The binder, an antibody Fv, covered a surface of the YodL-like protein from Bacillaceae made mostly of loops, with a helical patch and a few strand residues. All structures and binding effects described here were computed, and none was measured.

Target sequence: MPLLEKIIRPKLLRSTYDVTIFQTPNYGEEKGYEKVYRISVEANNHEEALYQTFRTFNVPDLVPKDYQGRYIATRDIVFIDEGRRGHFYYRLQSNGWKRVNRIVIH

Starting design: VH: QVQLVQSGAEVKKPGASVKVSCKAFGYTFTNHQIHWVRQAPGQGLEWVGWISPKSGNTNYAQKFQGRVTMTRDTSISTAYMELSRLRSDDTAVYYCARLDNKKLFLDIWGQGTMVTVSS VL: DIQMTQSPSSVSASVGDRVTIACRASESIFFSLNWYQQRPGKAPQLLIYAAAYLQSGVPSRFSGSGSGTDFTLTINSLQPEDFATYYCQQYLDEPLTFGGGTKLEIK

Modelled complex:
């Protein structure tokens, strides 16, 4: 059952999320994260914002021309900055995104 | 032309070690991970691990942890894979392959090195 | 580990046939799938990346589709040079894992 169908009742309540992608220099590493890209993502919530971010950077035709990072894979981190509401770091795992502590990117 | 050239075939006894080399030509060696993939006769492909030539960092499949060591010499653009305590089921062709760091595919493969382990 | 299962393990076909090869992942890998072709006695060569995109120089008779857990490779109008073994491979998570291969044989 698609999650979007369950929450569409209050029509697409889109926010603009400030998203930053962090990657290690080499695929498969666990340390040495660097900021590789920052983009605004329109979505209803964090779950959708993370999905749209993954899709944008994994579908070859959607990848921004100035993107210098790799396709998003596990261990990559997406940061969502909500300012006063908080700072949210998510690491991709094989079963989805998991919220992690900022210290992971050090 | 971009290519990876591997050392020649090896015949070893059980318990010995083998070290396979993989020399890169036609590109900046330090810009790409080198992955090692093996193929037993008549069987499929099995990932062994990777090395980053720039940092020397490695990652090994769990099956090979403790028996495989991957190294490189950046001055001669060469990666190495050493497999120790060989047994008969290590008999395989060992390939090195270059990772496209952005699209995450193995785009250039060496010709393969046959390692035969027999008593 | 993410396990990749290919079917069939082998298929006999004639030149001109349409052949479909399946690959299934043990958990969702989204679009993170490559296809390789290996001709007898040769190293594998990349055929398709990101589930559906042809590598440069690959003939248009090859196509890939799927996302999530179920993927297919299709060869329309089989040619003599297509008789080879085909492997899928996921790159979402380490360890990188390959399917068991599908050997395409001449009938």
């Amino acid at each position: 059952m698609p999650l979007l169908e369950k929450i569409i009742r209050p029509k697409l309540l889109r926010s603009t999320y400030d998203v930053t992608i962090f990657q290690t220099p080499n695929y498969g590493e666990e340390k040495g994260y660097e900021k590789v890209y920052r983009i605004s993502v329109e979505a209803n919530n964090h779950e959708e914002a993370l999905y749209q971010t993954f899709r944008t950077f994994n579908v070859p035709d959607l990848v921004p021309k100035d993107y210098q990072g790799r396709y998003i894979a596990t261990r990559d981190i997406v940061f969502i900055d909500e300012g006063r509401r908080g700072h949210f770091y998510y690491r991709l795992q094989s079963n989805g995104w998991k919220r992690v502590n900022r210290i992971v990117i050090h | 032309q971009v290519q990876l050239v591997q050392s020649g075939a090896e015949v070893k006894k059980p318990g010995a070690s083998v070290k396979v080399s993989c020399k890169a030509f036609g590109y900046t060696f330090t810009n790409h991970q080198i992955h090692w993939v093996r193929q037993a006769p008549g069987q499929g492909l099995e990932w062994v691990g990777w090395i980053s030539p720039k940092s020397g960092n490695t990652n090994y499949a769990q099956k090979f942890q403790g028996r495989v060591t991957m190294t490189r010499d950046t001055s001669i653009s060469t990666a190495y894979m050493e497999l120790s305590r060989l047994r008969s089921d290590d008999t395989a062709v060992y390939y090195c392959a270059r990772l496209d760091n952005k699209k995450l595919f193995l785009d250039i493969w060496g010709q393969g090195t046959m390692v035969t382990v027999s008593s | 580990d993410i396990q990749m299962t290919q079917s069939p393990s082998s298929v006999s076909a004639s030149v001109g046939d349409r052949v479909t090869i399946a690959c299934r992942a043990s958990e969702s890998i989204f679009f993170s799938l490559n296809w390789y072709q290996q001709r007898p006695g040769k190293a594998p060569q990349l055929l398709i990346y990101a589930a559906a995109y042809l590598q440069s120089g690959v003939p248009s008779r090859f196509s890939g589709s799927g996302s999530g857990t179920d993927f297919t490779l299709t060869i329309n109008s089989l040619q003599p040079e297509d008789f080879a073994t085909y492997y899928c491979q996921q790159y979402l998570d380490e360890p990188l894992t390959f399917g068991g291969g599908t050997k395409l044989e001449i009938k």

Numbering runs sequentially along each chain. Binder residues are marked VH or VL, and unmarked residues belong to the target. At the start, VH lay against the loop segments N26–E29 and Q68–Y71. VL shared Y27 and Y71, and also reached F54–D61, T74, R75 and S94. Each step made one mutation in the parent sequence, the best design so far, and was compared with it.

Step 1 made VL S32→D in CDR-L1, where the serine only grazed F54 and N58. The mutation was predicted to weaken binding greatly. The variant could not be placed reliably on the target, so its contacts were unknown. A larger, charged side chain may have been hard to accommodate so close to the F54 ring.

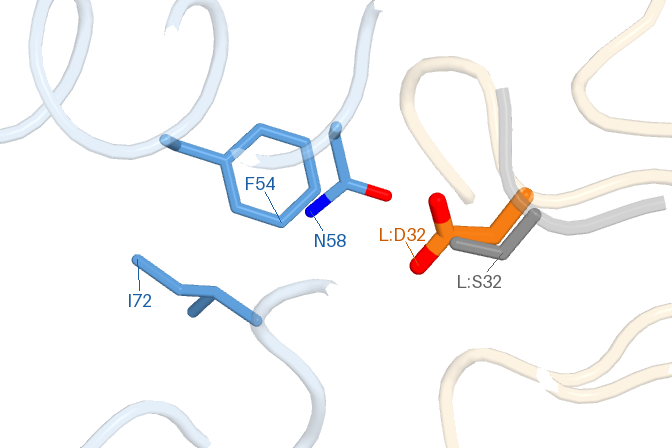
VL S32→D, with the old side chain in gray, the new one in orange, and target residues F54, N58 and I72 in blue. The close-ups each come from a single predicted structure, whose polar contacts are dashed; the text counts only contacts that most of the models share.

In step 2, VH W50→Y replaced a CDR-H2 tryptophan that rested against G28 and E29. This variant underperformed in silico and yielded no trustworthy model of the complex. Tyrosine's smaller ring possibly covered this loop less well than the broad indole.

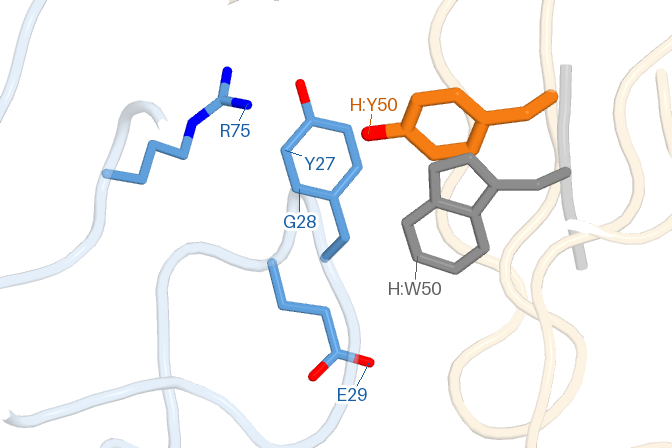
VH W50→Y beside target residues Y27, G28, E29 and R75.

Step 3 tested VH S52→L, at a CDR-H2 serine that hydrogen-bonded to N26. Predicted affinity was essentially unchanged, and the serine was kept. The leucine packed against N26 instead, while VH L104 lost its contact with Y71. The new packing may have roughly offset the losses.

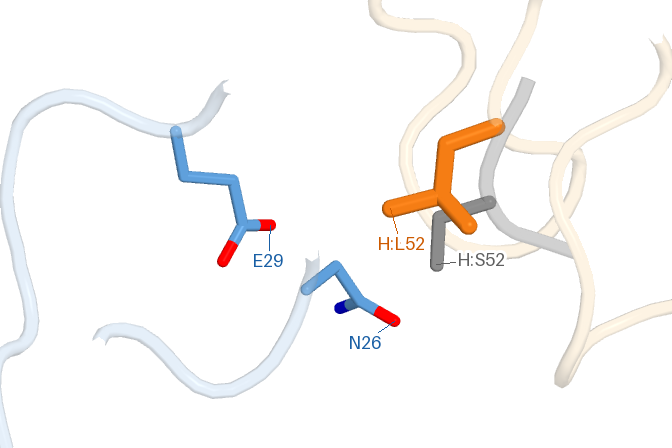
VH S52→L with target residues N26 and E29.

Step 4 introduced VH Q33→L in CDR-H1. The glutamine had lain against N26 and hydrogen-bonded to the backbone of Y27. The mutation was expected to enhance affinity and entered the parent sequence. Leucine kept the N26 contact without the hydrogen bond, and both the VH S52 bond to N26 and the VH L104 contact with Y71 disappeared. These losses did not explain the gain, although leucine may have been cheaper to bury than a polar amide.

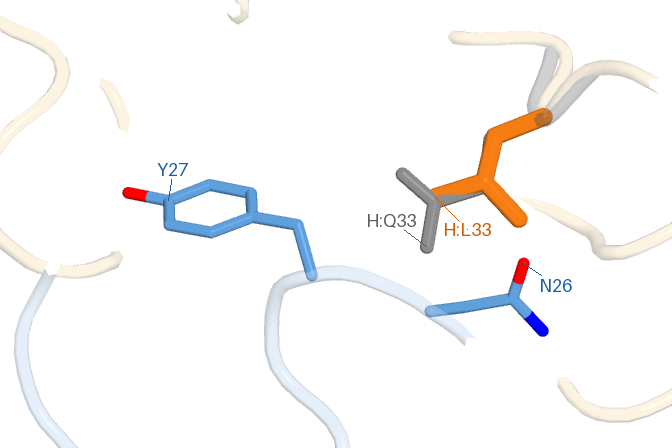
VH Q33→L next to target residues N26 and Y27.

In step 5, VL Y53→K altered a CDR-L2 tyrosine that lay across P60 and D61 and hydrogen-bonded to the latter. The variant was expected to be a much weaker binder. Lysine still touched P60 and formed a salt bridge with D61, but the Fv shifted on the target. VH L33 moved from N26 to Y27, VH N101 gained a hydrogen bond to N26, and VH K102 lost its hold on Q68. The rearrangement probably cost more than the new ion pair supplied.

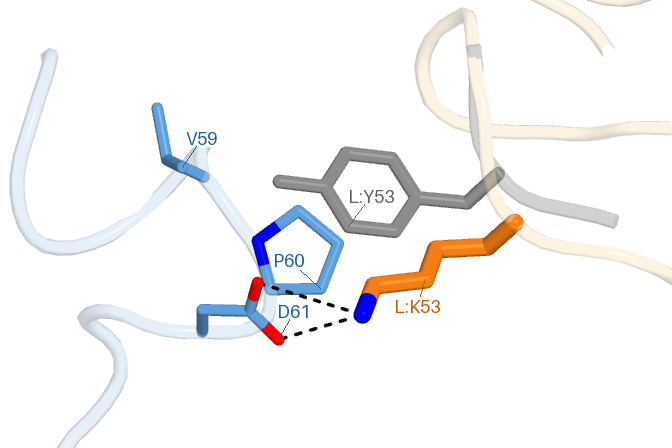
VL Y53→K with target residues V59, P60 and D61.

Step 6 made VH L33→Y, replacing the leucine that contacted N26. This was expected to reduce affinity sharply, and no dependable binding geometry emerged. Taken with step 4, the result suggested that the space beside N26 suited a medium aliphatic side chain better than an amide or a bulky ring.

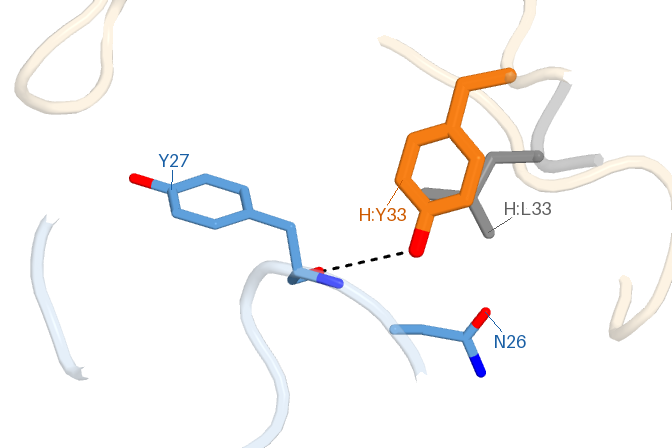
VH L33→Y beside target residues N26 and Y27.

Step 7 placed VH K102→D in CDR-H3. The lysine had packed against Q68 and hydrogen-bonded to it, while its backbone paired with that of Y71. The variant underperformed by a wide margin in silico, and its position on the target remained uncertain. Aspartate may have been too short to lie along Q68, or its negative charge may have been poorly tolerated there.

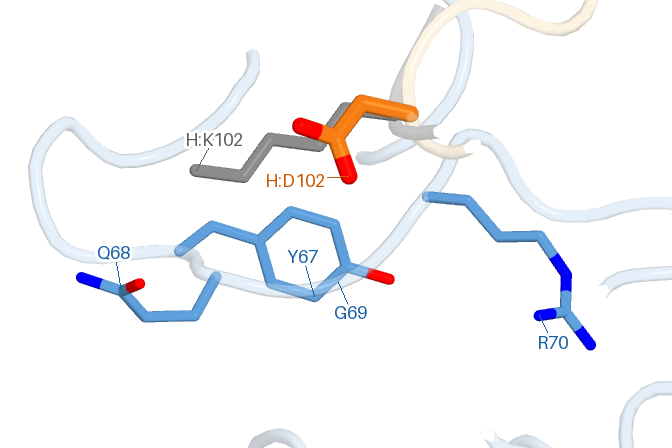
VH K102→D with target residues Y67, Q68, G69 and R70.

In step 8, VL F31→V shortened a CDR-L1 side chain that, in the parent sequence, touched F54, N58 and V59. The mutation was predicted to strengthen binding substantially and was carried forward. Valine contacted only N58, but the neighboring VL F30 now reached R55, N58 and V59. Two adjacent phenylalanines had plausibly crowded each other, so that removing one ring let the other settle onto the helical patch.

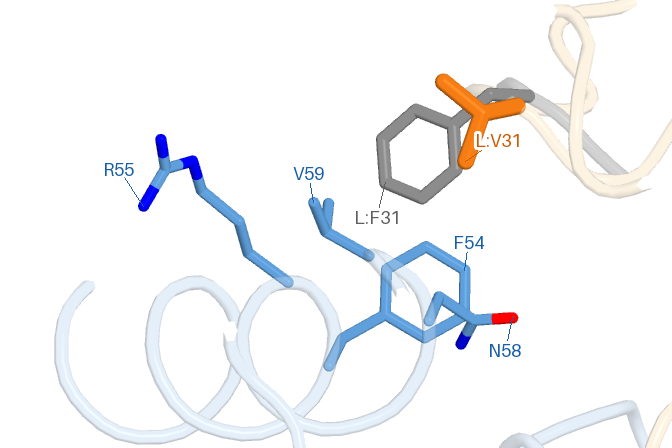
VL F31→V facing target residues F54, R55, N58 and V59.

Step 9 applied VL F30→Q to that neighbor, whose ring spanned F54, R55, N58 and V59. The resulting design was expected to be a weaker binder. Glutamine retained only the F54 contact, suggesting that a flexible polar side chain covered the patch less fully, although lost contacts need not translate directly into lost affinity.

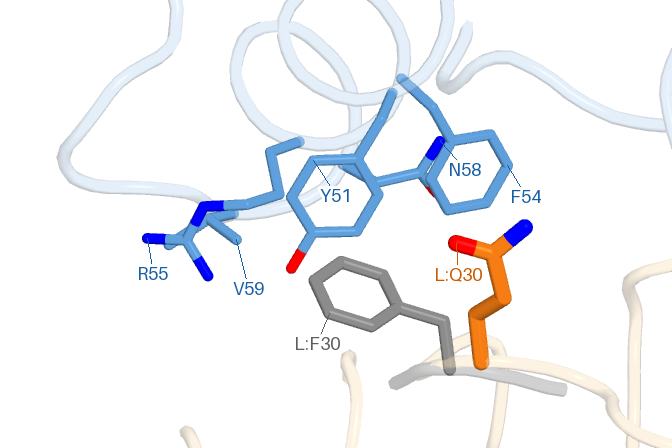
VL F30→Q with target residues Y51, F54, R55, N58 and V59.

Step 10 introduced VL E94→L in CDR-L3, where the glutamate sat against Y27 and G28. The variant outperformed the parent sequence in silico and replaced it. Leucine held the same contacts, while VH W50 gained packing against N26 and Y27 and a hydrogen bond to the Y27 backbone. A nonpolar side chain probably avoided the cost of stripping water from a carboxylate and let the target loop sit closer to the tryptophan.

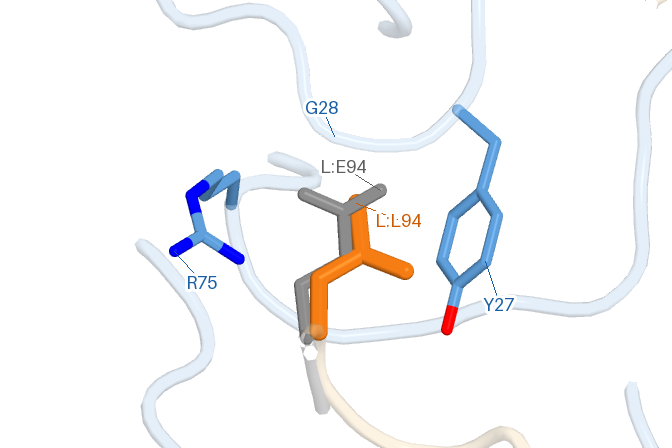
VL E94→L near target residues Y27, G28 and R75.

In step 11, VH K102→Y replaced the lysine that engaged Q68 and the Y71 backbone. Binding was predicted to stay about the same, so the lysine remained. Tyrosine gave up the hydrogen bond to Q68, but lay along Q68, G69 and R70 and preserved the backbone pairing. A positive charge thus appeared dispensable, and aspartate's result more likely reflected its own shortness or charge.

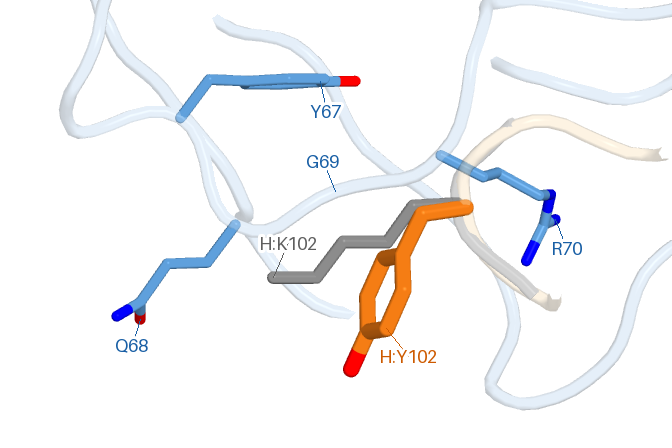
VH K102→Y alongside target residues Y67, Q68, G69 and R70.

Step 12 made VL L94→I, exchanging the leucine on Y27 and G28 for its isomer. The two designs performed alike in silico, and leucine was retained. Isoleucine touched the same residues, and VH L99 gained a contact with Y27. Nonpolar character seemed to matter more here than the position of the branch.

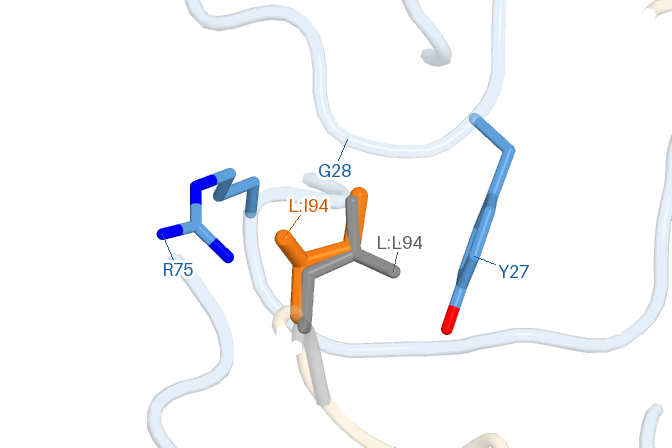
VL L94→I with target residues Y27, G28 and R75.

Step 13 tested VL F30→Q in the parent sequence that now carried VL L94, where the phenylalanine touched L4 as well as F54, R55, N58 and V59. The mutation was expected to leave affinity about level and was not adopted. Glutamine again contacted only F54, so the contacts did not account for the difference from step 9. Any advantage of the ring appeared to depend on the surrounding sequence, or to be smaller than its footprint implied.

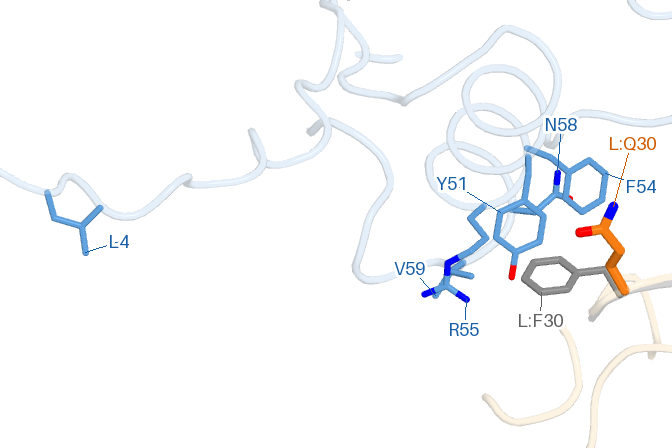
VL F30→Q among target residues L4, Y51, F54, R55, N58 and V59.

In step 14, VL S32→Y replaced a serine that by then just brushed N58. Binding was predicted to weaken markedly. The tyrosine packed against F54, N58, I72 and A73 and hydrogen-bonded to N58 and the I72 backbone, and VL L92 reached S94. However, packing was lost between VH W50 and Y27, VH L104 and Y71, and VL F30 and R55. The ring may have acted as a wedge, which, together with the aspartate result, pointed to a need for a small residue.

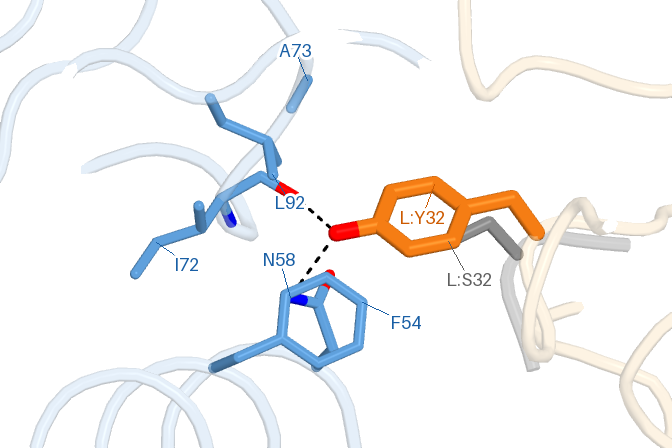
VL S32→Y with target residues F54, N58, I72, A73 and L92.

Step 15 made VL Y53→V, at the tyrosine that covered P60 and hydrogen-bonded to D61. The variant was expected to be a comparable binder, and the parent sequence stood. Valine touched only P60, and the framework residue VL Y49 lost its contact with that proline. Neither the ring nor the D61 bond seemed essential, implying that the penalty in step 5 came from introducing lysine.

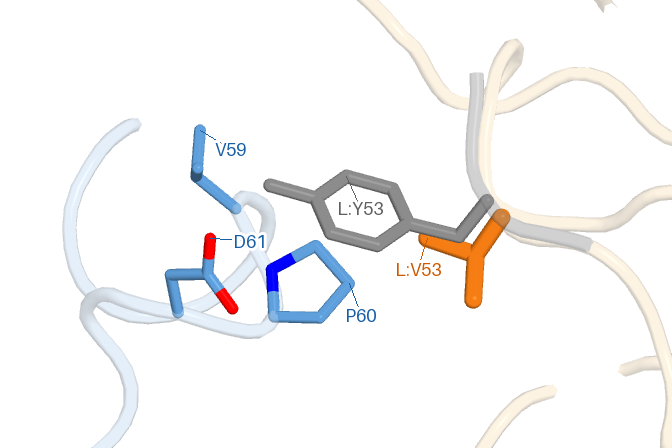
VL Y53→V beside target residues V59, P60 and D61.

The best design overall was the one from step 10, combining VH Q33→L, VL F31→V and VL E94→L. It was expected to be a much stronger binder than the starting design, and its interface was modelled with confidence.

Final design: VH: QVQLVQSGAEVKKPGASVKVSCKAFGYTFTNHLIHWVRQAPGQGLEWVGWISPKSGNTNYAQKFQGRVTMTRDTSISTAYMELSRLRSDDTAVYYCARLDNKKLFLDIWGQGTMVTVSS VL: DIQMTQSPSSVSASVGDRVTIACRASESIFVSLNWYQQRPGKAPQLLIYAAAYLQSGVPSRFSGSGSGTDFTLTINSLQPEDFATYYCQQYLDLPLTFGGGTKLEIK

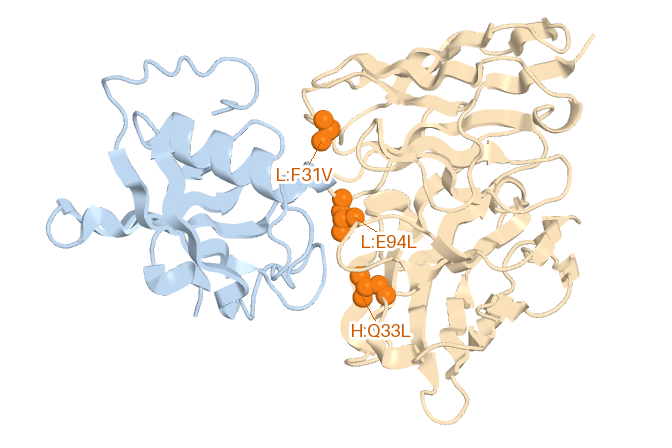
The final complex, with the target in pale blue, the binder in pale orange and the side chains that differ from the start as orange spheres.

Around the N26–E29 loop, the predictions favored a largely nonpolar surround: leucine at VH 33, tryptophan at VH 50, and leucine or isoleucine at VL 94. Against the helical patch, they favored a compact valine at VL 31 and a small serine at VL 32, with a less consistent preference for phenylalanine at VL 30. VH 102 accepted lysine or tyrosine along Q68, VL 53 accepted tyrosine or valine on P60, and VH 52 accepted serine or leucine. Other modelled contacts went untested, including VH L104 and VL L96 on Y27, VL Y91 on Y27 and Y71, VL L92 on T74, and the salt bridge from VL D93 to R75. The predictions disfavored aspartate at VL 32 or VH 102, lysine at VL 53, glutamate at VL 94, tyrosine at VH 50, and bulky rings at VH 33, VL 31 or VL 32, even where a ring made additional contacts of its own.